The acyl carrier protein of Streptococcus posed a mixed chemical problem for an antibody. Across a small site of helices and loops, acidic side chains lay among basic ones, short hydroxyl groups, exposed backbone and nonpolar patches. A binder had to cover the oily parts without leaving the polar groups beside them buried and unpaired.

The target sequence was: MIFNKMAEVVRGQVKNPDLTLTTSMDIQKDLGLDSIELVELIIDLEEAFQLSIPDEDVEDLASLGELADYLNNRIN

The starting antibody Fv was: VH: QVQLVQSGAEVKKPGASVKVSCKGSGYTLEYPIYHWVRQAPGQRLEWIGEIDTYFLEPYYNQKFKGRVTLTVDISASTAYMELSSLRSEDTAVYYCARAGGEDYYSGTLGVWGQGTLVTVSS VL: DVVMTQSPLSLPVTPGEPASISCRSSQSLLHRSRNSLLNWYLQKPGQSPQLLIYGVSNRASGVPDRFSGSGSGTDFTLKISRVEAEDVGVYYCMQSFELPYTFGQGTKVEIK

Predicted structure:
Amino acid sequence: MIFNKMAEVVRGQVKNPDLTLTTSMDIQKDLGLDSIELVELIIDLEEAFQLSIPDEDVEDLASLGELADYLNNRIN
Amino acid sequence: QVQLVQSGAEVKKPGASVKVSCKGSGYTLEYPIYHWVRQAPGQRLEWIGEIDTYFLEPYYNQKFKGRVTLTVDISASTAYMELSSLRSEDTAVYYCARAGGEDYYSGTLGVWGQGTLVTVSS
Amino acid sequence: DVVMTQSPLSLPVTPGEPASISCRSSQSLLHRSRNSLLNWYLQKPGQSPQLLIYGVSNRASGVPDRFSGSGSGTDFTLKISRVEAEDVGVYYCMQSFELPYTFGQGTKVEIK
């Protein structure tokens, strides 16, 4: 459930609909996001998961896998 | 401890396909990423691709796109690599690999299978 | 693709002496919040590769402290402070910063 929900939000933000998502991908560089688009992704995740994600937590998240683990820990 | 055990050596003719299995054991990672790497005789290691057990989507090195298929049977803890349209230059040892528990998502290959020799000869 | 270039490709050593292997990437491996994703592997004769160093400088579990890694950006180094007979084999650097992941050519370390 967490992975599907996170993936849906991420796919709504990436420009390339053919991009294969893997947990090793960086949440900015490999998704092709500039700084503004990364902020938009974080805001969309906050809305989807009904939580606040502090800027310092985002700085510590590198990969989609880390993001998924972070979201899972915040909800459970 | 995590272990990866691969299927045995294969001898194939050009144009055939080969499917190598990689069975994982050990219980330290719930959602492993399985990587595949090959080594032709006297040559460097070459990353073939990875398959992610979160998204179940393979990512292929473009060099192999169209000829390689990566799959996972999660209930059997077994990853598979199938390489089709084999050529003599595909003769190599094929390895599966994954993280050993210290850095799950970084592409760090802490655990390696024993390797599977695939020989393609006419 | 990121090209990884190792130097030297052959490294004959005398046991007890230091050894140093260079690895250079064709583009920067600097990450916004992490160490560069640069790893070192040893492939002993007849064996699968084994992880030595990850994230430039972190030793993998069970790896002796005579192995150390350093570097930044595009230039990386693996050092063995005192080579032992069991250290013979081929050393590979690998980048996992950019897909597809790529390895250096390998450096064959052998006793002279």

Every structure and outcome here was computed rather than measured, with each effect judged by comparing predicted interfaces. Antibody residues carry HC or LC for the heavy or light chain, and residues without either label belong to the target. Numbering runs sequentially along each chain shown. Each candidate was built on the best design so far, the current lead, and compared with it.

The first candidate carried HC F55Y, and predicted affinity decreased sharply. In the starting design, this CDR-H2 phenylalanine rested against target A7, L21, T22 and T23. Tyrosine added only a hydroxyl, yet the antibody could no longer be placed reliably on the target. One plausible reading was that the ring's surroundings offered neither room nor a partner for a polar tip.

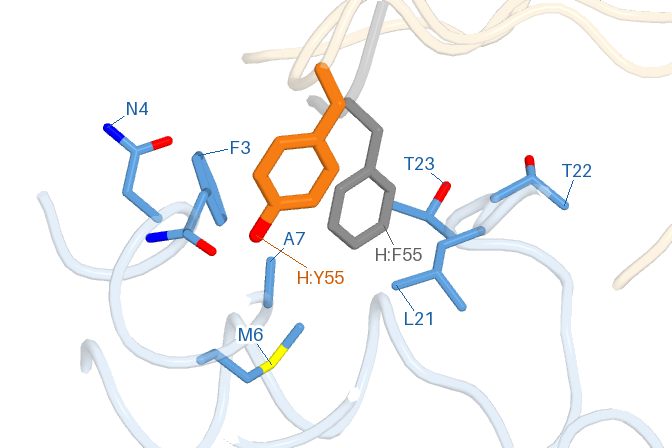
HC F55Y is laid onto the earlier pose near target A7, L21, T22 and T23, with the old side chain gray, the new one orange and the target's residues blue. Here and below, any dashes link polar atoms that lie close in one sampled model; the text follows the consensus of the predictions, so the two can differ.

Pairing HC F55N with HC Y105H greatly reduced predicted binding. HC Y105, in CDR-H3, had lain against target T23, G65, E66 and D69 and formed a hydrogen bond with D69. Both swaps replaced a large aromatic side chain with a smaller, more polar one, and no dependable complex emerged. Lost packing was a reasonable explanation, although the damage could not be divided between the two positions.

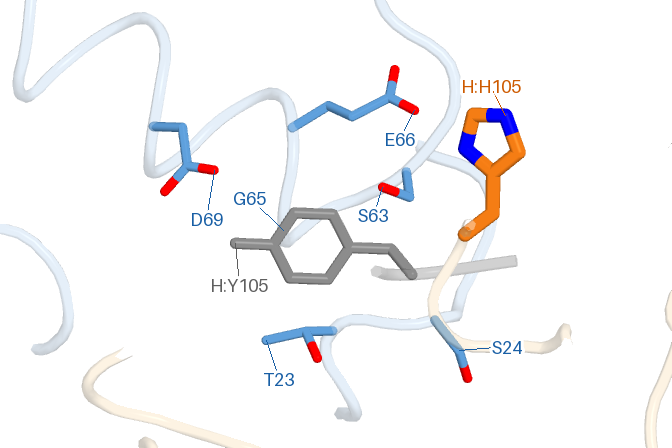
HC Y105H is overlaid on the earlier pose beside target T23, G65, E66 and D69.

With LC R32N and LC R34S together, predicted affinity was lower. These CDR-L1 arginines had faced an acidic part of the target. LC R32 formed a salt bridge with D26 and a hydrogen bond to the L61 backbone, while LC R34 paired with E66, bonded to the D60 backbone and leaned on A62. The candidate's binding geometry was uncertain, but two short, neutral side chains probably lacked the reach and charge to do the same work.

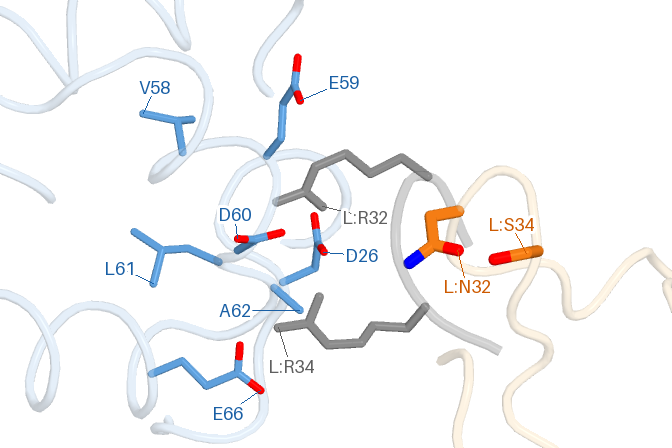
LC R32N and LC R34S are placed on the earlier pose with target D26, D60, L61, A62 and E66.

A candidate combining HC I33V and LC F97Q increased predicted affinity. At HC position 33, in CDR-H1, valine only grazed target T23 and S24, as isoleucine had. In CDR-L3, LC Q97 gave up the ring's packing on target K29 but kept the hydrogen bond made through its own backbone. Elsewhere, HC Y54 gained contact with A68, and LC H31 let go of D26 and A62. These mixed changes did not clearly explain the gain, and neither swap could be credited alone. Both were carried into the current lead.

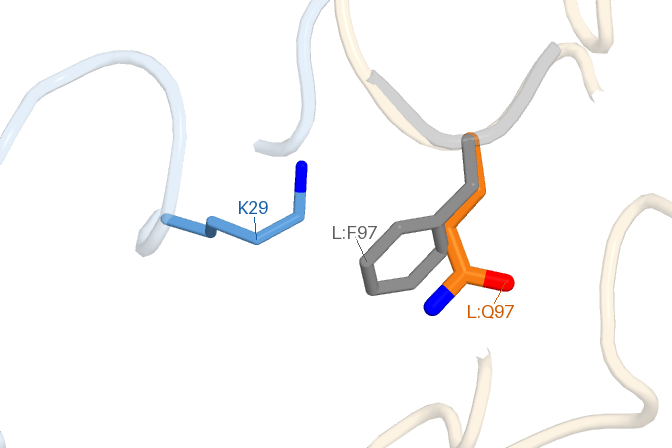
LC F97Q is shown next to target K29.

Predicted binding was much reduced when LC R34Q was combined with LC Y101F. Glutamine removed the charge that had paired LC R34 with target E66. Phenylalanine removed the hydroxyl of LC Y101, a CDR-L3 residue that had bonded to target S24 in the starting design but only brushed it in the current lead. No trustworthy arrangement was obtained, and either loss might have been responsible.

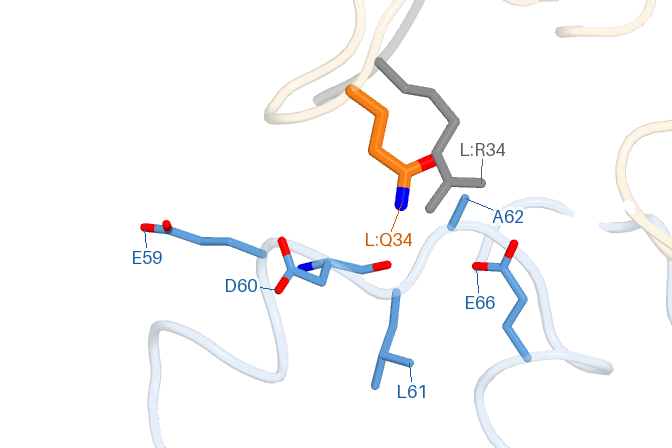
LC R34Q appears with target D60, L61, A62 and E66.

HC Y105H, this time with the reversion LC Q97F, lowered predicted affinity. Where tyrosine had covered target T23, G65, E66 and D69, histidine merely skimmed E66, and the hydrogen bond to D69 was gone. HC Y54 also lost its bond to D69, and HC F55 drew away from M6 and L64. On the light chain, LC F97 traded the backbone bond to K29 for packing, LC H31 regained D26 and A62, and LC R32 met I27. The pattern suggested that added light-chain contacts could not make up for a looser heavy-chain fit.

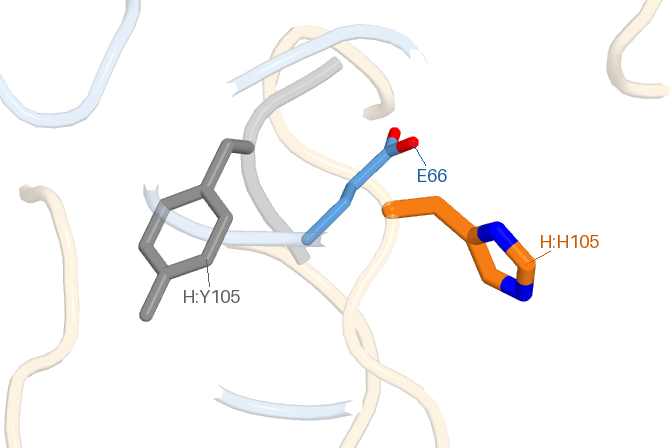
HC Y105H is shown near target E66, with the old binder laid onto the new pose.

The single swap LC R32W caused a large decrease in predicted affinity. Arginine had supplied a salt bridge to target D26 and a hydrogen bond to the L61 backbone, whereas the tryptophan candidate had no well-defined bound position. The swap removed a charge and introduced a bulky, rigid double ring at once, so this result alone could not show which mattered.

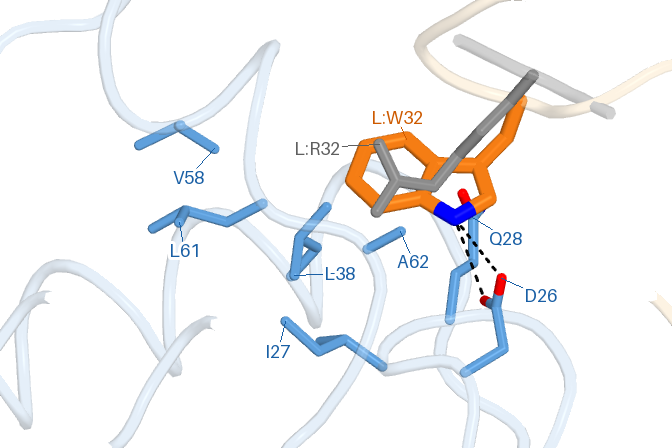
LC R32W is drawn among target D26, I27, Q28 and L61.

At the neighboring position, LC S33Y left predicted affinity far lower. Serine had made only glancing contact with target E59, so there was little direct interaction to lose. The fault more likely lay with the incoming ring, which may have crowded the target or disturbed CDR-L1, though the modelled complex was too uncertain to tell.

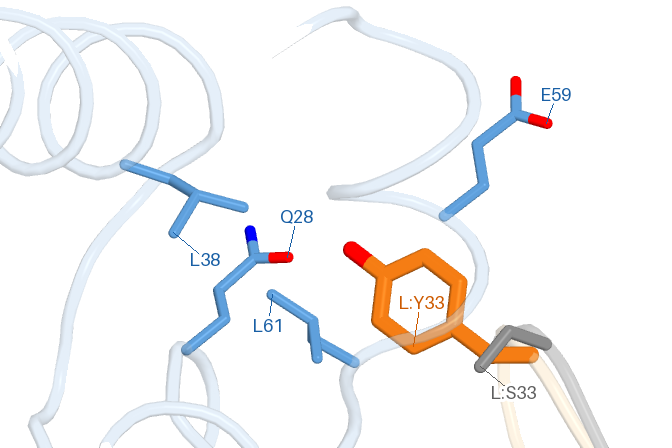
LC S33Y is superimposed on the earlier pose near target Q28, L38, E59 and L61.

LC Y101I reduced predicted binding. Tyrosine had been in marginal contact with target S24, and isoleucine made no consistent contact at all. The effects spread further, as HC Y59 lost its packing on T20 and LC L99 lost its packing on M25. This hinted that the tyrosine helped position other interface residues, a job that a shorter, branched side chain might do less well.

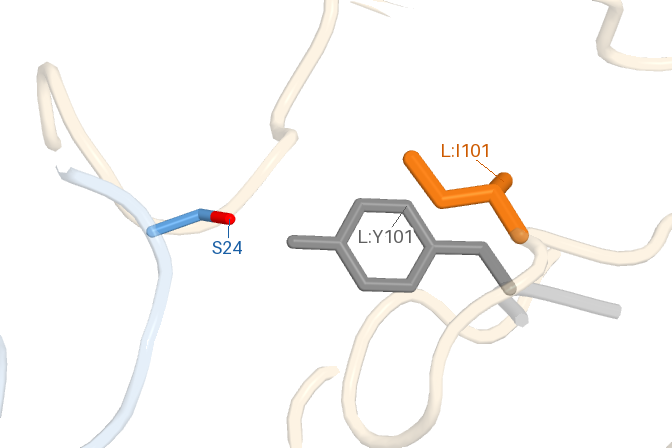
LC Y101I is shown beside target S24.

Predicted affinity fell steeply with HC Y105S. Tyrosine had spread its ring over target T23, G65, E66 and D69 while hydrogen bonding to D69, and with serine the antibody found no convincing placement. Serine also has a hydroxyl, but holds it close to the backbone. The position therefore seemed to need tyrosine's length and flat surface, which also fitted the two candidates with histidine there.

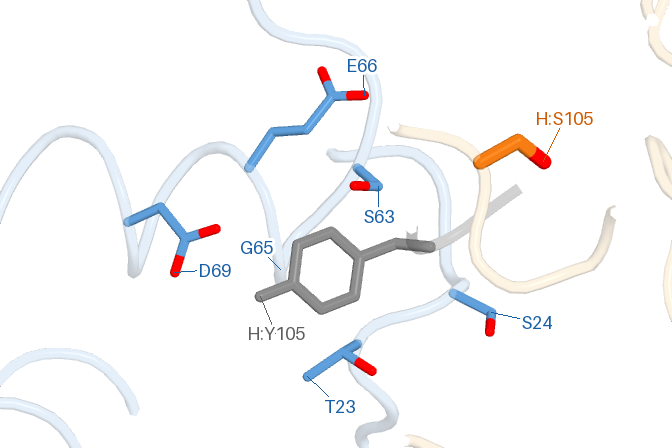
HC Y105S is laid onto the earlier pose with target T23, G65, E66 and D69.

Another candidate joined HC E57Y to LC R32W, and predicted binding was severely reduced. HC E57, in CDR-H2, had formed a salt bridge with target R11 and a hydrogen bond to the L21 backbone, while LC R32 had engaged D26 and L61. Both charges were replaced by rings, and the complex became poorly defined. Since LC R32W had already done comparable harm alone, the result said little about HC E57Y.

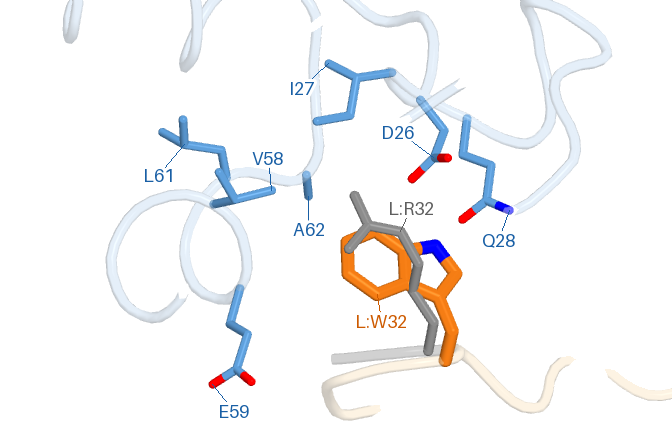
LC R32W is overlaid on the earlier pose near target D26, Q28, E59 and L61.

LC S33K improved predicted binding. Where serine had scarcely reached target E59, lysine made a hydrogen bond to its backbone and lay along L61 and A62, although LC R32 lost its own bond to the L61 backbone. A slender, flexible side chain ending in an amine could plausibly reach backbone carbonyls where the stiff tyrosine ring had not fitted, and its positive charge suited the acidic neighborhood. This candidate became the current lead.

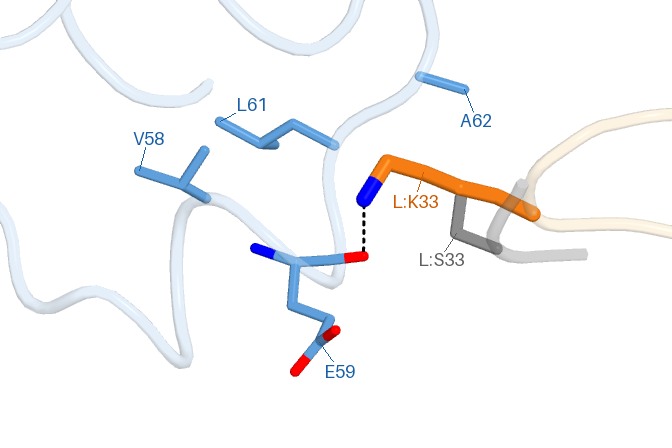
LC S33K appears with target V58, E59, L61 and A62.

With LC L99F, predicted affinity was higher. This CDR-L3 leucine had no persistent target contact in the current lead, whereas phenylalanine settled against M25, and methionine generally packs well with aromatic rings. HC E50 also gained packing on T22, and HC D103 no longer sat close to the like-charged E66, while LC K33 lost its bond to the E59 backbone. The larger side chain probably filled space that leucine had left open, and the swap was kept.

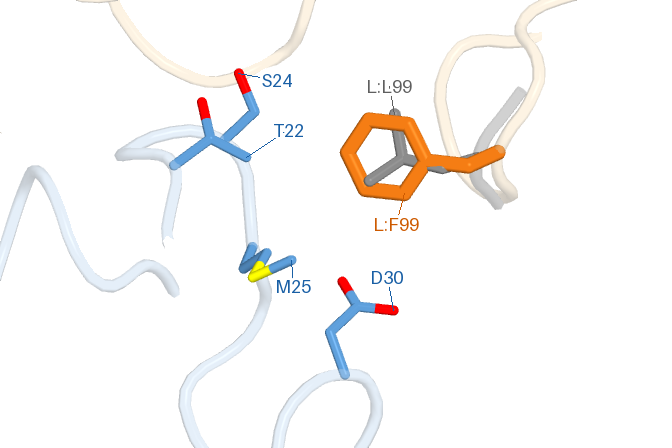
LC L99F is drawn with target T22, S24, M25 and D30.

Tried alone, LC Q97F left predicted binding essentially unchanged. The backbone hydrogen bond to target K29 remained and the ring added packing on that residue, while LC K33 lost a bond to the L61 backbone. The current lead kept its glutamine. This tolerance suggested that the heavy-chain swaps had mattered more in the earlier pairs involving LC position 97, although the surrounding sequence had since changed.

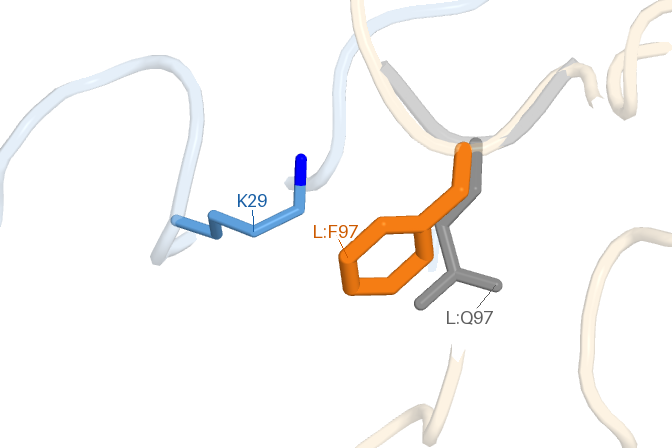
LC Q97F is shown alongside target K29.

HC Y31D and LC R32F were introduced together, and predicted affinity increased. HC Y31, in CDR-H1, had rested on target F3, and LC R32 had paired with D26. Neither replacement kept a stable target contact, and HC E50 lost its packing on T22, so the contacts did not explain the gain. The D26 salt bridge was evidently dispensable in this setting, which made lost charge alone a doubtful explanation for the tryptophan result. Both swaps entered the current lead, with their separate contributions unknown.

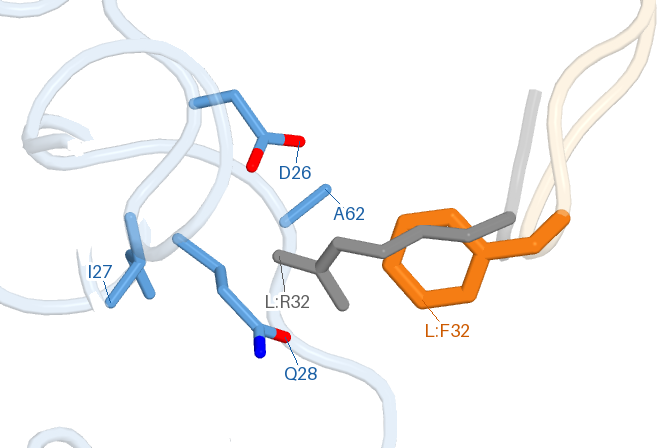
LC R32F appears near target D26, I27, Q28 and A62.

HC F55M brought a large drop in predicted affinity. In the current lead, the phenylalanine was surrounded by target F3, M6, A7, L21, T22, T23 and L64. Methionine preserved the nonpolar character, yet gave no reliable bound structure. This largely hydrophobic pocket thus appeared to select for a flat, rigid shape as well as an oily surface.

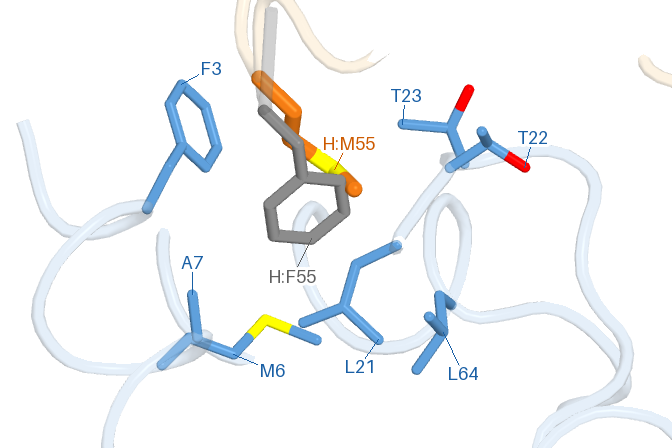
HC F55M is placed on the earlier pose among target F3, M6, A7, L21 and L64.

Combining HC F55Y with LC F99L strongly reduced predicted binding. The first swap added a hydroxyl to the ring in that same pocket, and the second removed a ring that by then lay against target S24. The candidate's position on the target was unresolved. Earlier single swaps had favored phenylalanine at each position, so both changes may have contributed.

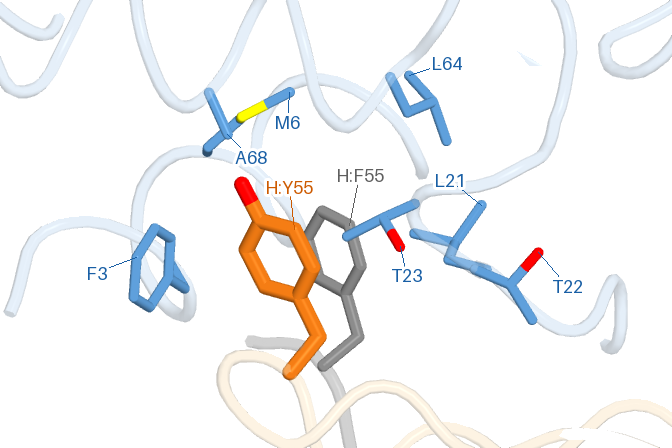
HC F55Y is superimposed on the earlier pose with target F3, M6, L21, T23 and L64.

Predicted affinity was far lower for the candidate carrying HC V33S and LC K33T. HC V33 had only light contact with target T23 and S24, while LC K33 had been hydrogen bonding to the backbones of E59 and L61. Threonine was probably too short to replace those bonds, and serine may have weakened packing around CDR-H1. Without a credible complex or separate tests, the two effects could not be disentangled.

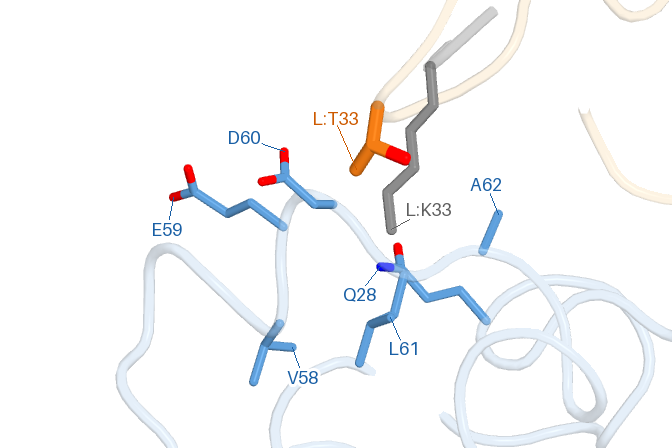
LC K33T is shown with target E59, D60, L61 and A62.

The best design overall carried HC Y31D and HC I33V, together with LC R32F, LC S33K, LC F97Q and LC L99F. Its predicted affinity was far higher than that of the starting antibody, and its interface was modelled with confidence.

Its sequence was: VH: QVQLVQSGAEVKKPGASVKVSCKGSGYTLEDPVYHWVRQAPGQRLEWIGEIDTYFLEPYYNQKFKGRVTLTVDISASTAYMELSSLRSEDTAVYYCARAGGEDYYSGTLGVWGQGTLVTVSS VL: DVVMTQSPLSLPVTPGEPASISCRSSQSLLHFKRNSLLNWYLQKPGQSPQLLIYGVSNRASGVPDRFSGSGSGTDFTLKISRVEAEDVGVYYCMQSQEFPYTFGQGTKVEIK

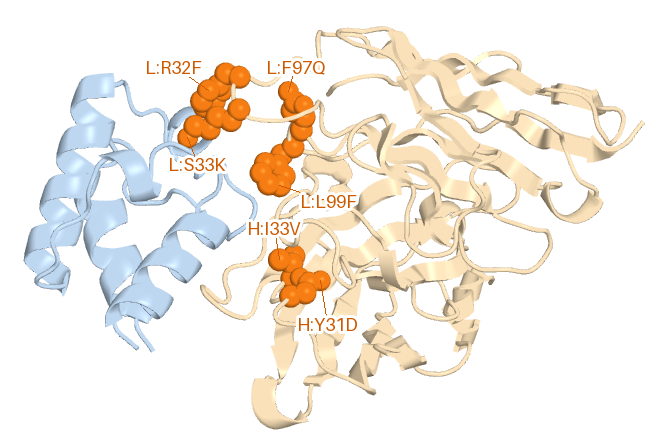
The whole final complex is shown with the target pale blue, the binder pale orange and the side chains that differ from the start as orange spheres.

Against this target, the predictions favored an interface built around two heavy-chain rings: phenylalanine at HC 55, in the pocket lined by F3, M6, A7, L21 and L64, and tyrosine at HC 105, across G65, E66 and D69. Around them, the best design used HC Y54 and HC Y59 for further packing, HC E50 and HC D52 for hydrogen bonds to S24 and the T23 backbone, and HC E57, LC R34 and LC E98 for salt bridges to R11, E66 and K29, respectively. None of those supporting residues was tested alone, nor was HC D103, which again lay near the like-charged E66.

On the light chain, the predictions favored a long, flexible lysine at LC 33 to reach the backbone of E59 and L61, phenylalanine at LC 99 near S24 and M25, and a retained tyrosine at LC 101. LC 97 accepted glutamine or phenylalanine, and LC 32 accepted phenylalanine in the company of HC D31. The changes to avoid for predicted binding were a polar tip or a flexible chain at HC 55, a smaller residue at HC 105, tryptophan at LC 32, tyrosine at LC 33 and isoleucine at LC 101. Removing the charge at LC 34 was also disfavored, though it was tried only alongside other swaps.